Mutating a minibinder against a bacterial isochorismate lyase

A leucine on an accessible β-strand marked this site, offering both its backbone for strand pairing and its side chain for hydrophobic packing. It belonged to the target, a bifunctional isochorismate lyase/aryl carrier protein from the Terrabacteria group, represented here by what may be a single domain.

Target sequence: MALPTIPPYRVPTPEELPDNRVSWRPEPSRSVLLVHDMERHFVNAFPREGEPLDVVVPNIRLLRDRARASGVPVVYCAQPGGQTPEQRGLQLEWWGPGVADPAQEAIIDELAPADGDVLLTKWRYSAFQRTDLRQMLRDWGRDQLIITGVYAHIGCLMTAAEAFQQEVQAFLVADAVADFSLEEHRMALDYAAKRCAVVDTAERLAQDLAARESEVA

Starting binder, 68 residues: VIVYNSENNDGGDPNSPEMQARFKRQSDAFAAWMRAARDYVDAGDLDKPQARRDLDRAYAAYRQALSQ

Predicted complex (target, then binder):
Amino acid sequence: MALPTIPPYRVPTPEELPDNRVSWRPEPSRSVLLVHDMERHFVNAFPREGEPLDVVVPNIRLLRDRARASGVPVVYCAQPGGQTPEQRGLQLEWWGPGVADPAQEAIIDELAPADGDVLLTKWRYSAFQRTDLRQMLRDWGRDQLIITGVYAHIGCLMTAAEAFQQEVQAFLVADAVADFSLEEHRMALDYAAKRCAVVDTAERLAQDLAARESEVA
Amino acid sequence: VIVYNSENNDGGDPNSPEMQARFKRQSDAFAAWMRAARDYVDAGDLDKPQARRDLDRAYAAYRQALSQ
């Protein structure tokens, strides 16, 4: 069961974003940036050129670079290859055996992790499930999670919804996530803004992190 | 890169010399795998078979480092 071939679509513009219910803003002392499942396998489902990735990947890099400059931990998650049926669980029936090619399991070069970054082995849709993510947030004294990557309506949205239930403020980055289609991308943003997260652009969230890094009394 | 793999988390002190050495081995192996994957994807036809062998070796070393 292979992933679909994803047609090109335009990333939602700032004017198209849903209204947020809350006024949360990220602070560099409270935030963690999540780069979610940017492995070649998932990324290669998109068109090689054009949107969404020609917008999304640079925006993830913008936030990652800002996070590093502002002392915000950068956390990657990636699914392991070669999972047993027990490890893969219900996903085996739903999606098939998954990736077993080390070249396709690798994170794309454009977003390669660096020294100081964290990598989580990811097992379920939510990056919290069967990982140390919640405990790492507590150990860091951080309660804000900025979510980027793929796919917006699945792992990204499910992670945002679980963050909410874990008392973590979620920011779903509208132009730093990508999905199977514009329709599913918009559904994820709309649901998140209505139920569990702040939806905003990479540029505005990066500006917040930069503006607040100097507010130490 | 610090790698967290919950299957192998046995609760050691993260600042101990033993844990720091483990993190370093895992980070070095991860970086080597990342480089080998890029080299394989970029390899031309003549280099592709050797690049594949190098990739498979680097990945096996990474998986072994995770289990230690």
């Amino acid at each position: 069961m292979a992933l679909p071939t994803i047609p090109p679509y335009r990333v939602p513009t700032p004017e198209e974003l849903p209204d947020n219910r809350v006024s949360w803003r990220p602070e560099p002392s409270r935030s963690v940036l999540l780069v979610h499942d940017m492995e070649r396998h998932f990324v290669n489902a998109f068109p090689r050129e054009g949107e969404p990735l020609d917008v999304v990947v640079p925006n993830i890099r913008l936030l990652r670079d800002r996070a590093r400059a502002s002392g915000v931990p950068v956390v990657y998650c990636a699914q392991p290859g070669g999972q047993t049926p027990e490890q893969r669980g219900l996903q085996l029936e739903w999606w098939g055996p998954g990736v077993a090619d080390p070249a396709q399991e690798a994170i794309i070069d454009e977003l390669a992790p660096a020294d100081g970054d964290v990598l989580l082995t990811k097992w379920r849709y939510s990056a919290f499930q069967r990982t140390d993510l919640r405990q790492m947030l507590r150990d860091w004294g951080r309660d804000q999670l900025i979510i980027t990557g793929v796919y917006a309506h699945i792992g990204c949205l499910m992670t945002a919804a679980e963050a909410f239930q874990q008392e973590v403020q979620a920011f779903l980055v509208a132009d730093a996530v990508a999905d199977f289609s514009l329709e599913e991308h918009r559904m994820a943003l709309d649901y998140a803004a209505k139920r569990c997260a702040v939806v905003d652009t990479a540029e505005r969230l990066a500006q917040d992190l930069a503006a607040r890094e100097s507010e130490v009394a | 890169v610090i790698v967290y793999n919950s299957e192998n988390n046995d609760g050691g002190d993260p600042n101990s010399p033993e844990m720091q050495a483990r993190f370093k081995r895992q980070s070095d192996a991860f970086a080597a795998w990342m480089r080998a994957a890029r080299d394989y994807v970029d390899a031309g036809d003549l280099d592709k078979p050797q690049a594949r062998r190098d990739l498979d070796r680097a990945y096996a070393a990474y998986r072994q480092a995770l289990s230690q």

All structures and outcomes here were model predictions, and experiments might show something different.

In the starting complex, the binder's short strand paired with the target at D117, T121 and that leucine, L119. The binder's first helix lay across target loop residues from P102 to P113, and its second helix met D101, P102, A103 and E105. Each design was made from, and compared with, the best one so far, called the parent.

1. The first design combined V3I+D54E. Binder V3, in the strand, rested on target L119, while D54, in the second helix, had no lasting contact with the target. The modelled interface improved, and this became the parent. I3 still met L119, E54 remained uninvolved, and binder V1 gained contact with target V118. Isoleucine's extra carbon may have covered the leucine better, but neither mutation was tested alone.

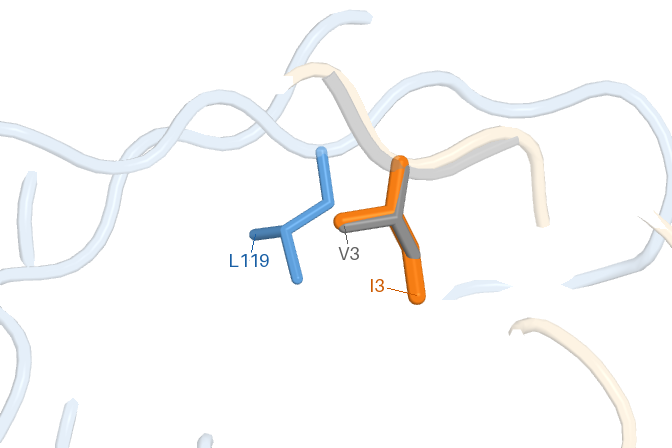
V3I beside target L119, with the old side chain in gray, the new one in orange and the target in blue. Here and below, any dashes link polar atoms that lie close in one sampled model; only those that persist from model to model count as bonds in the text.

2. S27N changed a first-helix serine that only grazed target D115. By the model, this design was far less likely to bind, and it was dropped. It could not be placed reliably on the target. The position may have had little room for a larger side chain, though so faint a contact did not explain so large a loss.

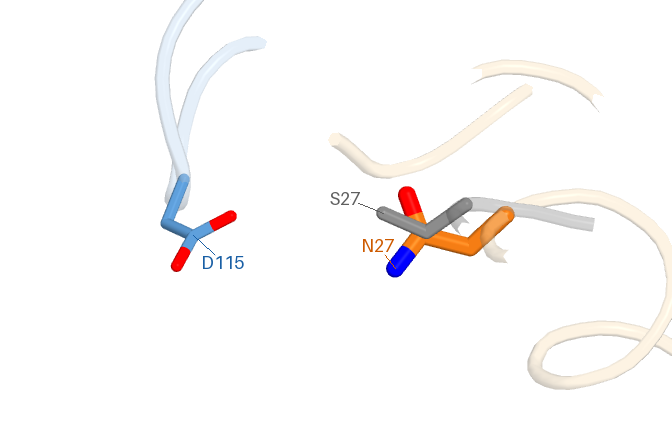
S27N near target D115.

3. V1R replaced the binder's first residue, which lay against target P113 and V118. The mutation was predicted to be very harmful, so the parent stayed. No dependable bound arrangement emerged. A compact side chain probably fitted the entrance to the paired strands better than a long one.

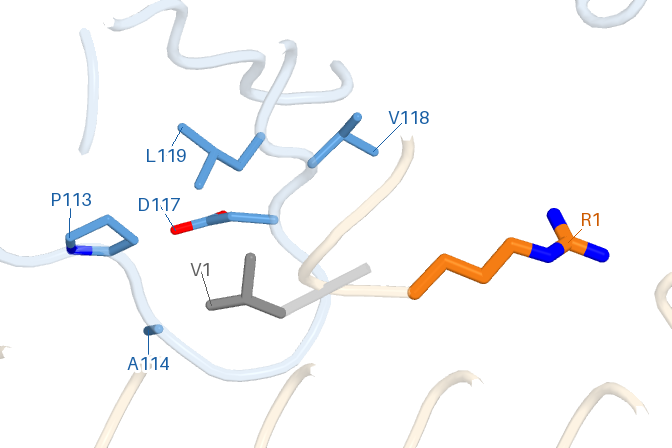
V1R laid onto the parent's pose, with target P113, A114, D117, V118 and L119.

4. F30W enlarged a first-helix ring that touched target P113 and L119. The modelled interface deteriorated, and phenylalanine was kept. W30 reached the same residues, but binder V1 lost its contact with target V118. The wider ring may have nudged the nearby end of the binder's strand without adding useful packing.

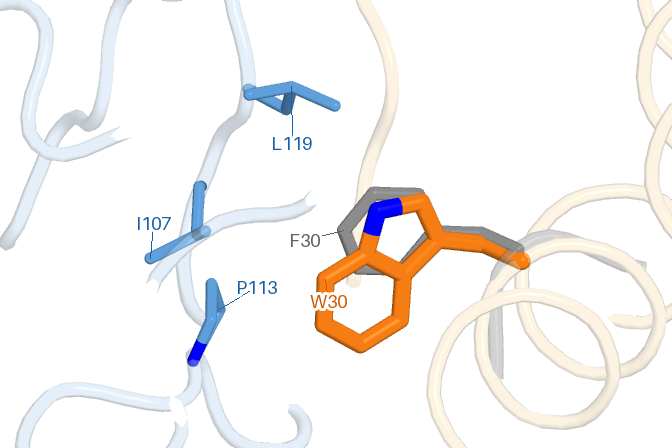
F30W among target I107, P113 and L119.

5. In the second helix, Y59R replaced a tyrosine that leaned on target P102 and E105 and hydrogen-bonded to the latter. The model judged this design less likely to bind, and it was set aside. Its placement was uncertain. Although arginine could complement glutamate's charge, it may have been a poor substitute for a flat ring against proline.

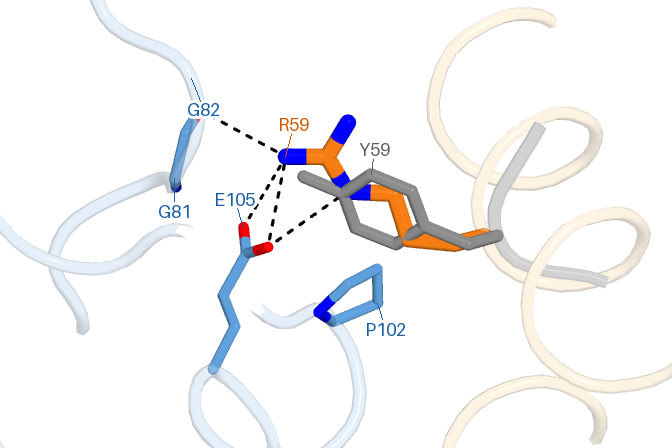
Y59R with target G81, G82, P102 and E105.

6. W33T altered a first-helix tryptophan that hydrogen-bonded to the backbone of target P102 and touched E105 and A106. The predicted harm was large, and the parent was retained. The model found no convincing way to dock the variant. Threonine was probably too short to reach that backbone, and its β-branched shape is also less suited to helices.

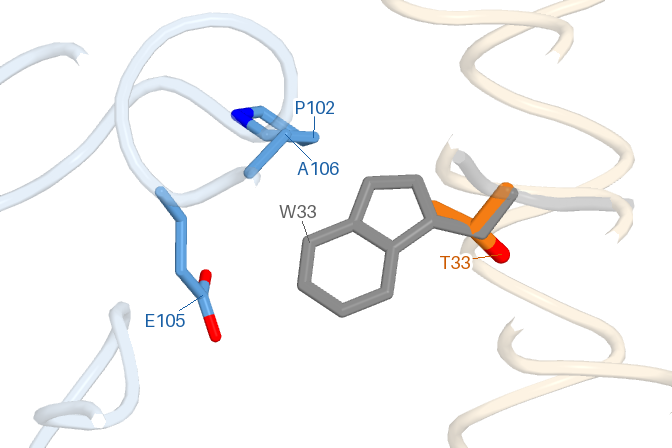
W33T laid onto the parent's pose, beside target P102, E105 and A106.

7. R38K exchanged one positive side chain for another where the first helix touched target D109. It was predicted to be harmless but brought no clear gain, so arginine stayed. K38 touched D109 too, suggesting that this contact did not need arginine's particular head group.

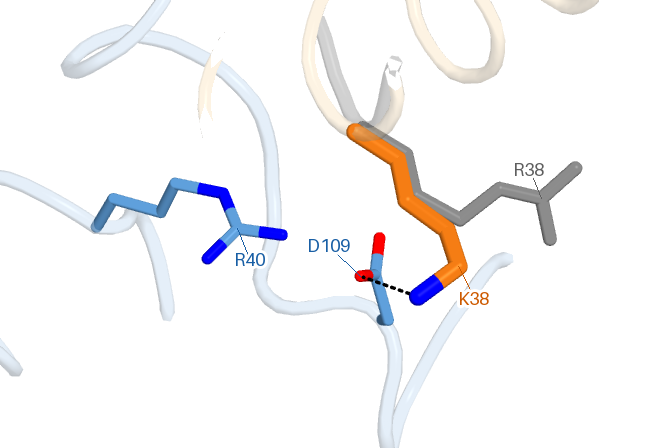
R38K near target R40 and D109.

8. I3R put a charge at the binder strand position that rested on target L119. This design was much less likely to bind, by the model, and was discarded. No trustworthy complex was obtained. Valine and isoleucine are both nonpolar, β-branched strand formers, so arginine may have cost both the leucine contact and some strand stability.

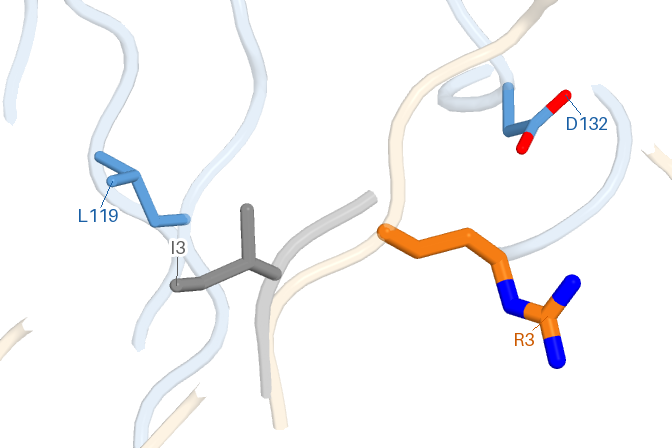
I3R with target L119 and D132.

9. A31F added a ring at a first-helix alanine that had no consistent contact with the target. The modelled interface improved greatly, making this the new parent. F31 lay against target P113 and A114. Binder V1 traded target P113 for D117, and binder S6 lost its hydrogen bond to the backbone of target R130. Covering the nonpolar proline and alanine probably outweighed those losses.

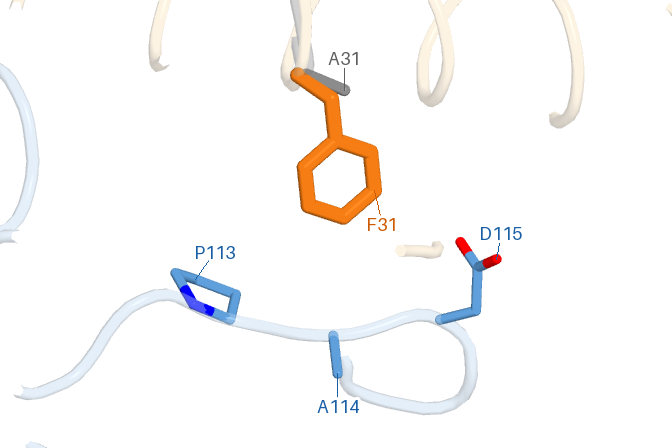
A31F beside target P113, A114 and D115.

10. W33H put a smaller ring in place of the binder tryptophan that touched target P102, E105 and A106 and bonded to the P102 backbone. Predicted binding was about the same, and the parent stood. H33 kept the hydrogen bond and the E105 and A106 contacts. Nearby, binder M34 shifted from target A106 to A112, binder A37 met target A103, and binder V41 left target R40. Set beside the threonine result, this suggested that a ring able to donate the hydrogen bond mattered more than tryptophan's full bulk.

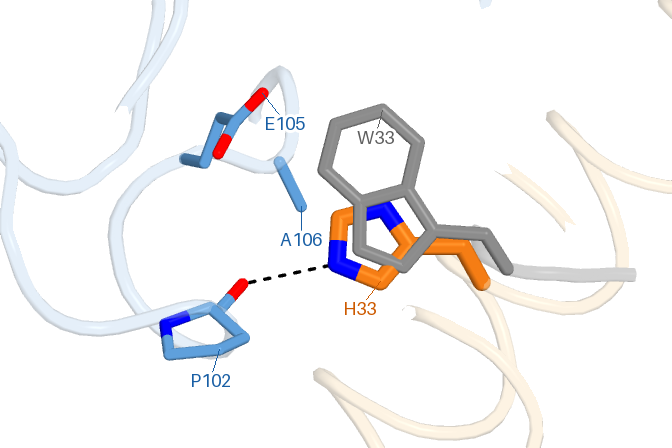
W33H with target P102, E105 and A106.

11. I2G removed the side chain from a binder residue whose backbone paired with target D117 and L119. The modelled interface deteriorated sharply, and the mutation was rejected. G2 merely brushed target D115, G116 and D117. Binder V1 lost its packing and binder Y4 left target L120, although binder N5 gained a hydrogen bond to target T121. Glycine's flexibility probably loosened the strand: even a backbone contact can depend on the side chain.

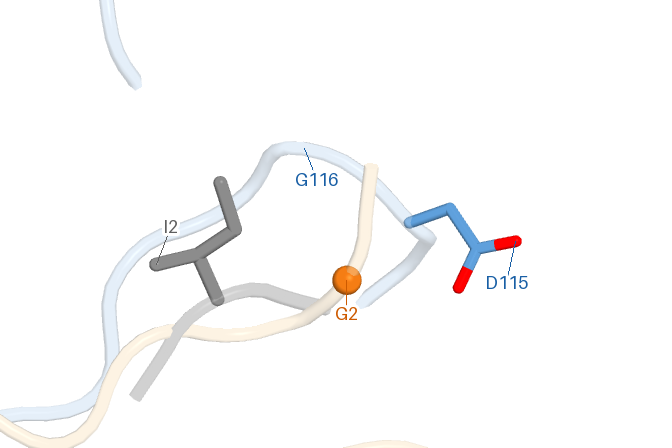
I2G near target D115 and G116, with the parent laid onto the new pose.

12. A37M lengthened a first-helix residue in light contact with target R40, A103 and A106. The model rated it very harmful, so alanine remained. M37 pressed against those same residues, and the backbone of binder V1 bonded to target D115, but binder R38 and V41 lost target D109 and R40, respectively. The longer side chain may have propped this end of the helix away from the surface.

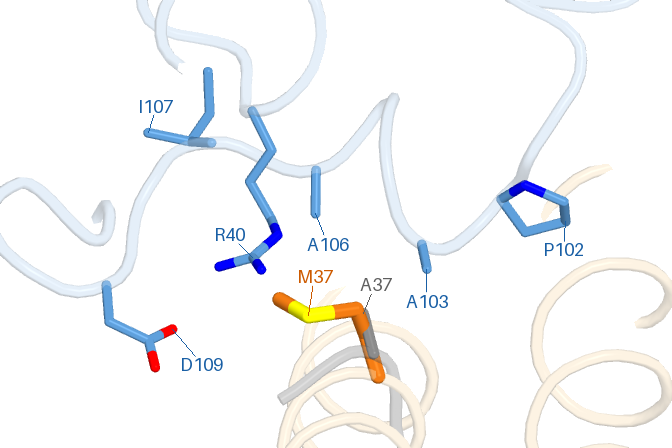
A37M among target R40, P102, A103, A106, I107 and D109.

13. R38V removed both length and charge from the binder residue touching target D109. The design was about as likely to bind as the parent, by the model, and was not adopted. V38 still reached D109. With lysine and valine both tolerated, positive charge here seemed to contribute little.

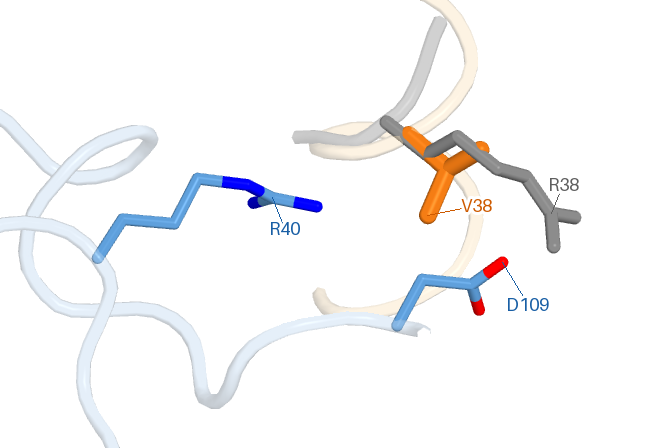
R38V near target R40 and D109.

14. V1Y placed an aromatic ring at the binder's N-terminus, where valine now rested on target D117 and V118. A large deterioration of the modelled interface followed, and valine was kept. The Y1 backbone bonded to target D115 and G116. Binder I2 lost its strand pairing and moved against target P113, while binder I3 left target L119 to pair with D117 and touch V118. The strand appeared to have slipped out of register, perhaps because tyrosine, like arginine, was too large here.

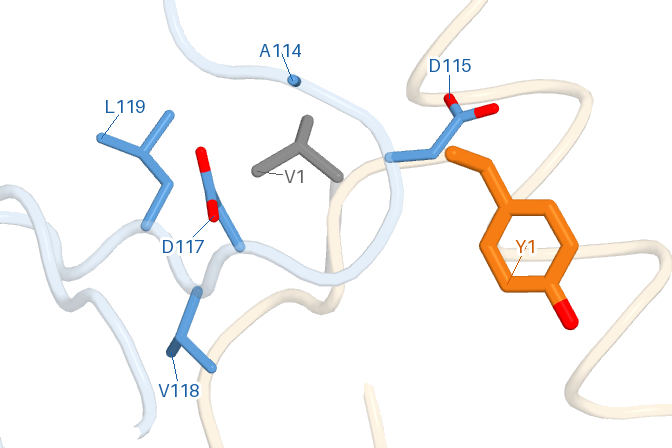
V1Y with target A114, D115, D117, V118 and L119.

15. M34Q gave a polar tip to a first-helix residue that lay on target A106. The mutation was predicted to be helpful and was carried forward. Q34 preserved that contact and added a hydrogen bond to the backbone of target I107. Glutamine's similar length probably maintained the fit while its amide satisfied an exposed backbone group in the loop.

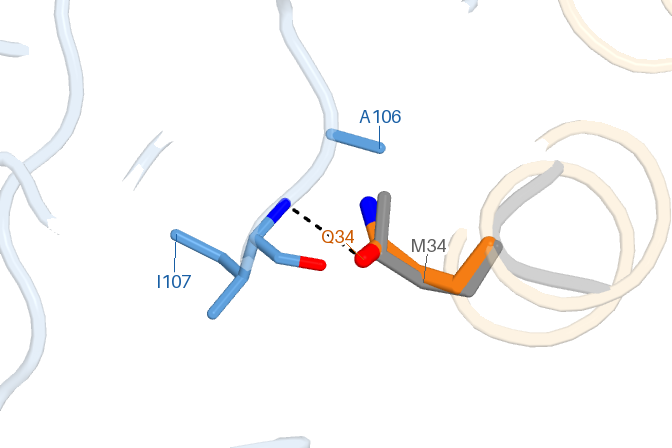
M34Q beside target A106 and I107.

16. A37W introduced a large ring where the binder's alanine skimmed target R40, P102, A103 and A106. Binding became far less likely, by the model, and the parent was unchanged. W37 lay against R40, A103 and A106 and bonded to the A103 backbone. Binder R38 formed a salt bridge with target D109, but binder Q34 lost target A106. As with methionine, the new contacts probably could not offset crowding in a narrow gap.

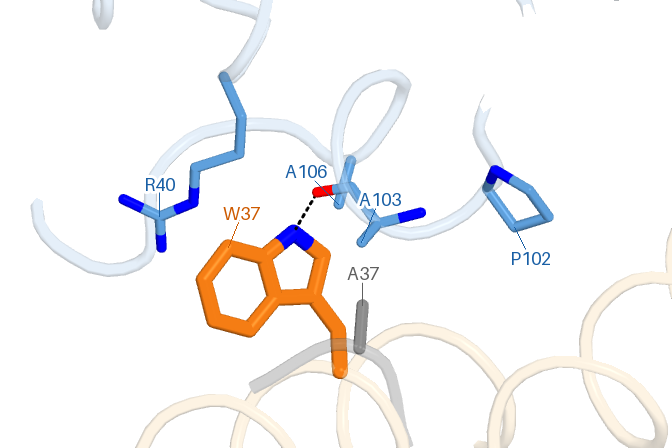
A37W among target R40, P102, A103 and A106.

17. Y59R was tried again in the newer parent, whose tyrosine still touched target P102 and E105 and hydrogen-bonded to E105. It was again predicted to be harmful and was not kept. This time the contacts could be read: R59 touched P102 and formed a salt bridge with E105, but no longer packed against it. An exposed charge pair apparently did not replace the ring's packing and hydrogen bond.

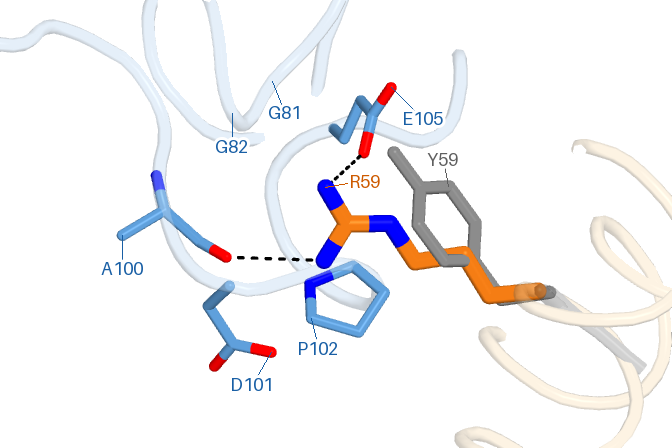
Y59R with target G81, G82, A100, D101, P102 and E105.

The best design overall was design 15, carrying V3I+A31F+M34Q+D54E. By the model, it was far more likely to bind than the starting binder, and its interface was predicted with confidence.

Final sequence: VIIYNSENNDGGDPNSPEMQARFKRQSDAFFAWQRAARDYVDAGDLDKPQARRELDRAYAAYRQALSQ

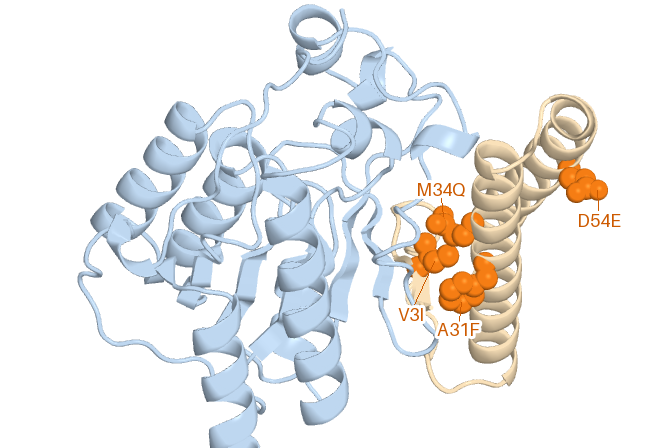
The final complex, with the target in pale blue, the binder in pale orange and the side chains that differ from the start as orange spheres.

The predictions favored a binder strand held in register with target D117, L119 and T121 through the backbones of I2 and Y4. That strand did best with compact valine at position 1, a strand-forming residue at 2 and a branched hydrophobe at 3 against target L119. On the first helix, they favored phenylalanines at 30 and 31 over target P113, A114 and L119, with the ring at 31 giving the largest predicted gain.

Along the target's loop, the model preferred side chains that combined packing with a hydrogen bond: tryptophan or histidine at binder position 33 for the P102 backbone, glutamine at 34 for the I107 backbone, and tyrosine at 59 for E105. Position 38 was tolerant. The predictions argued against bulk at 1 or 37, glycine at 2, arginine at 3 or 59, asparagine at 27 and tryptophan at 30. Added contacts tended to help in the model only when the strand pairing and the seating of the helix survived.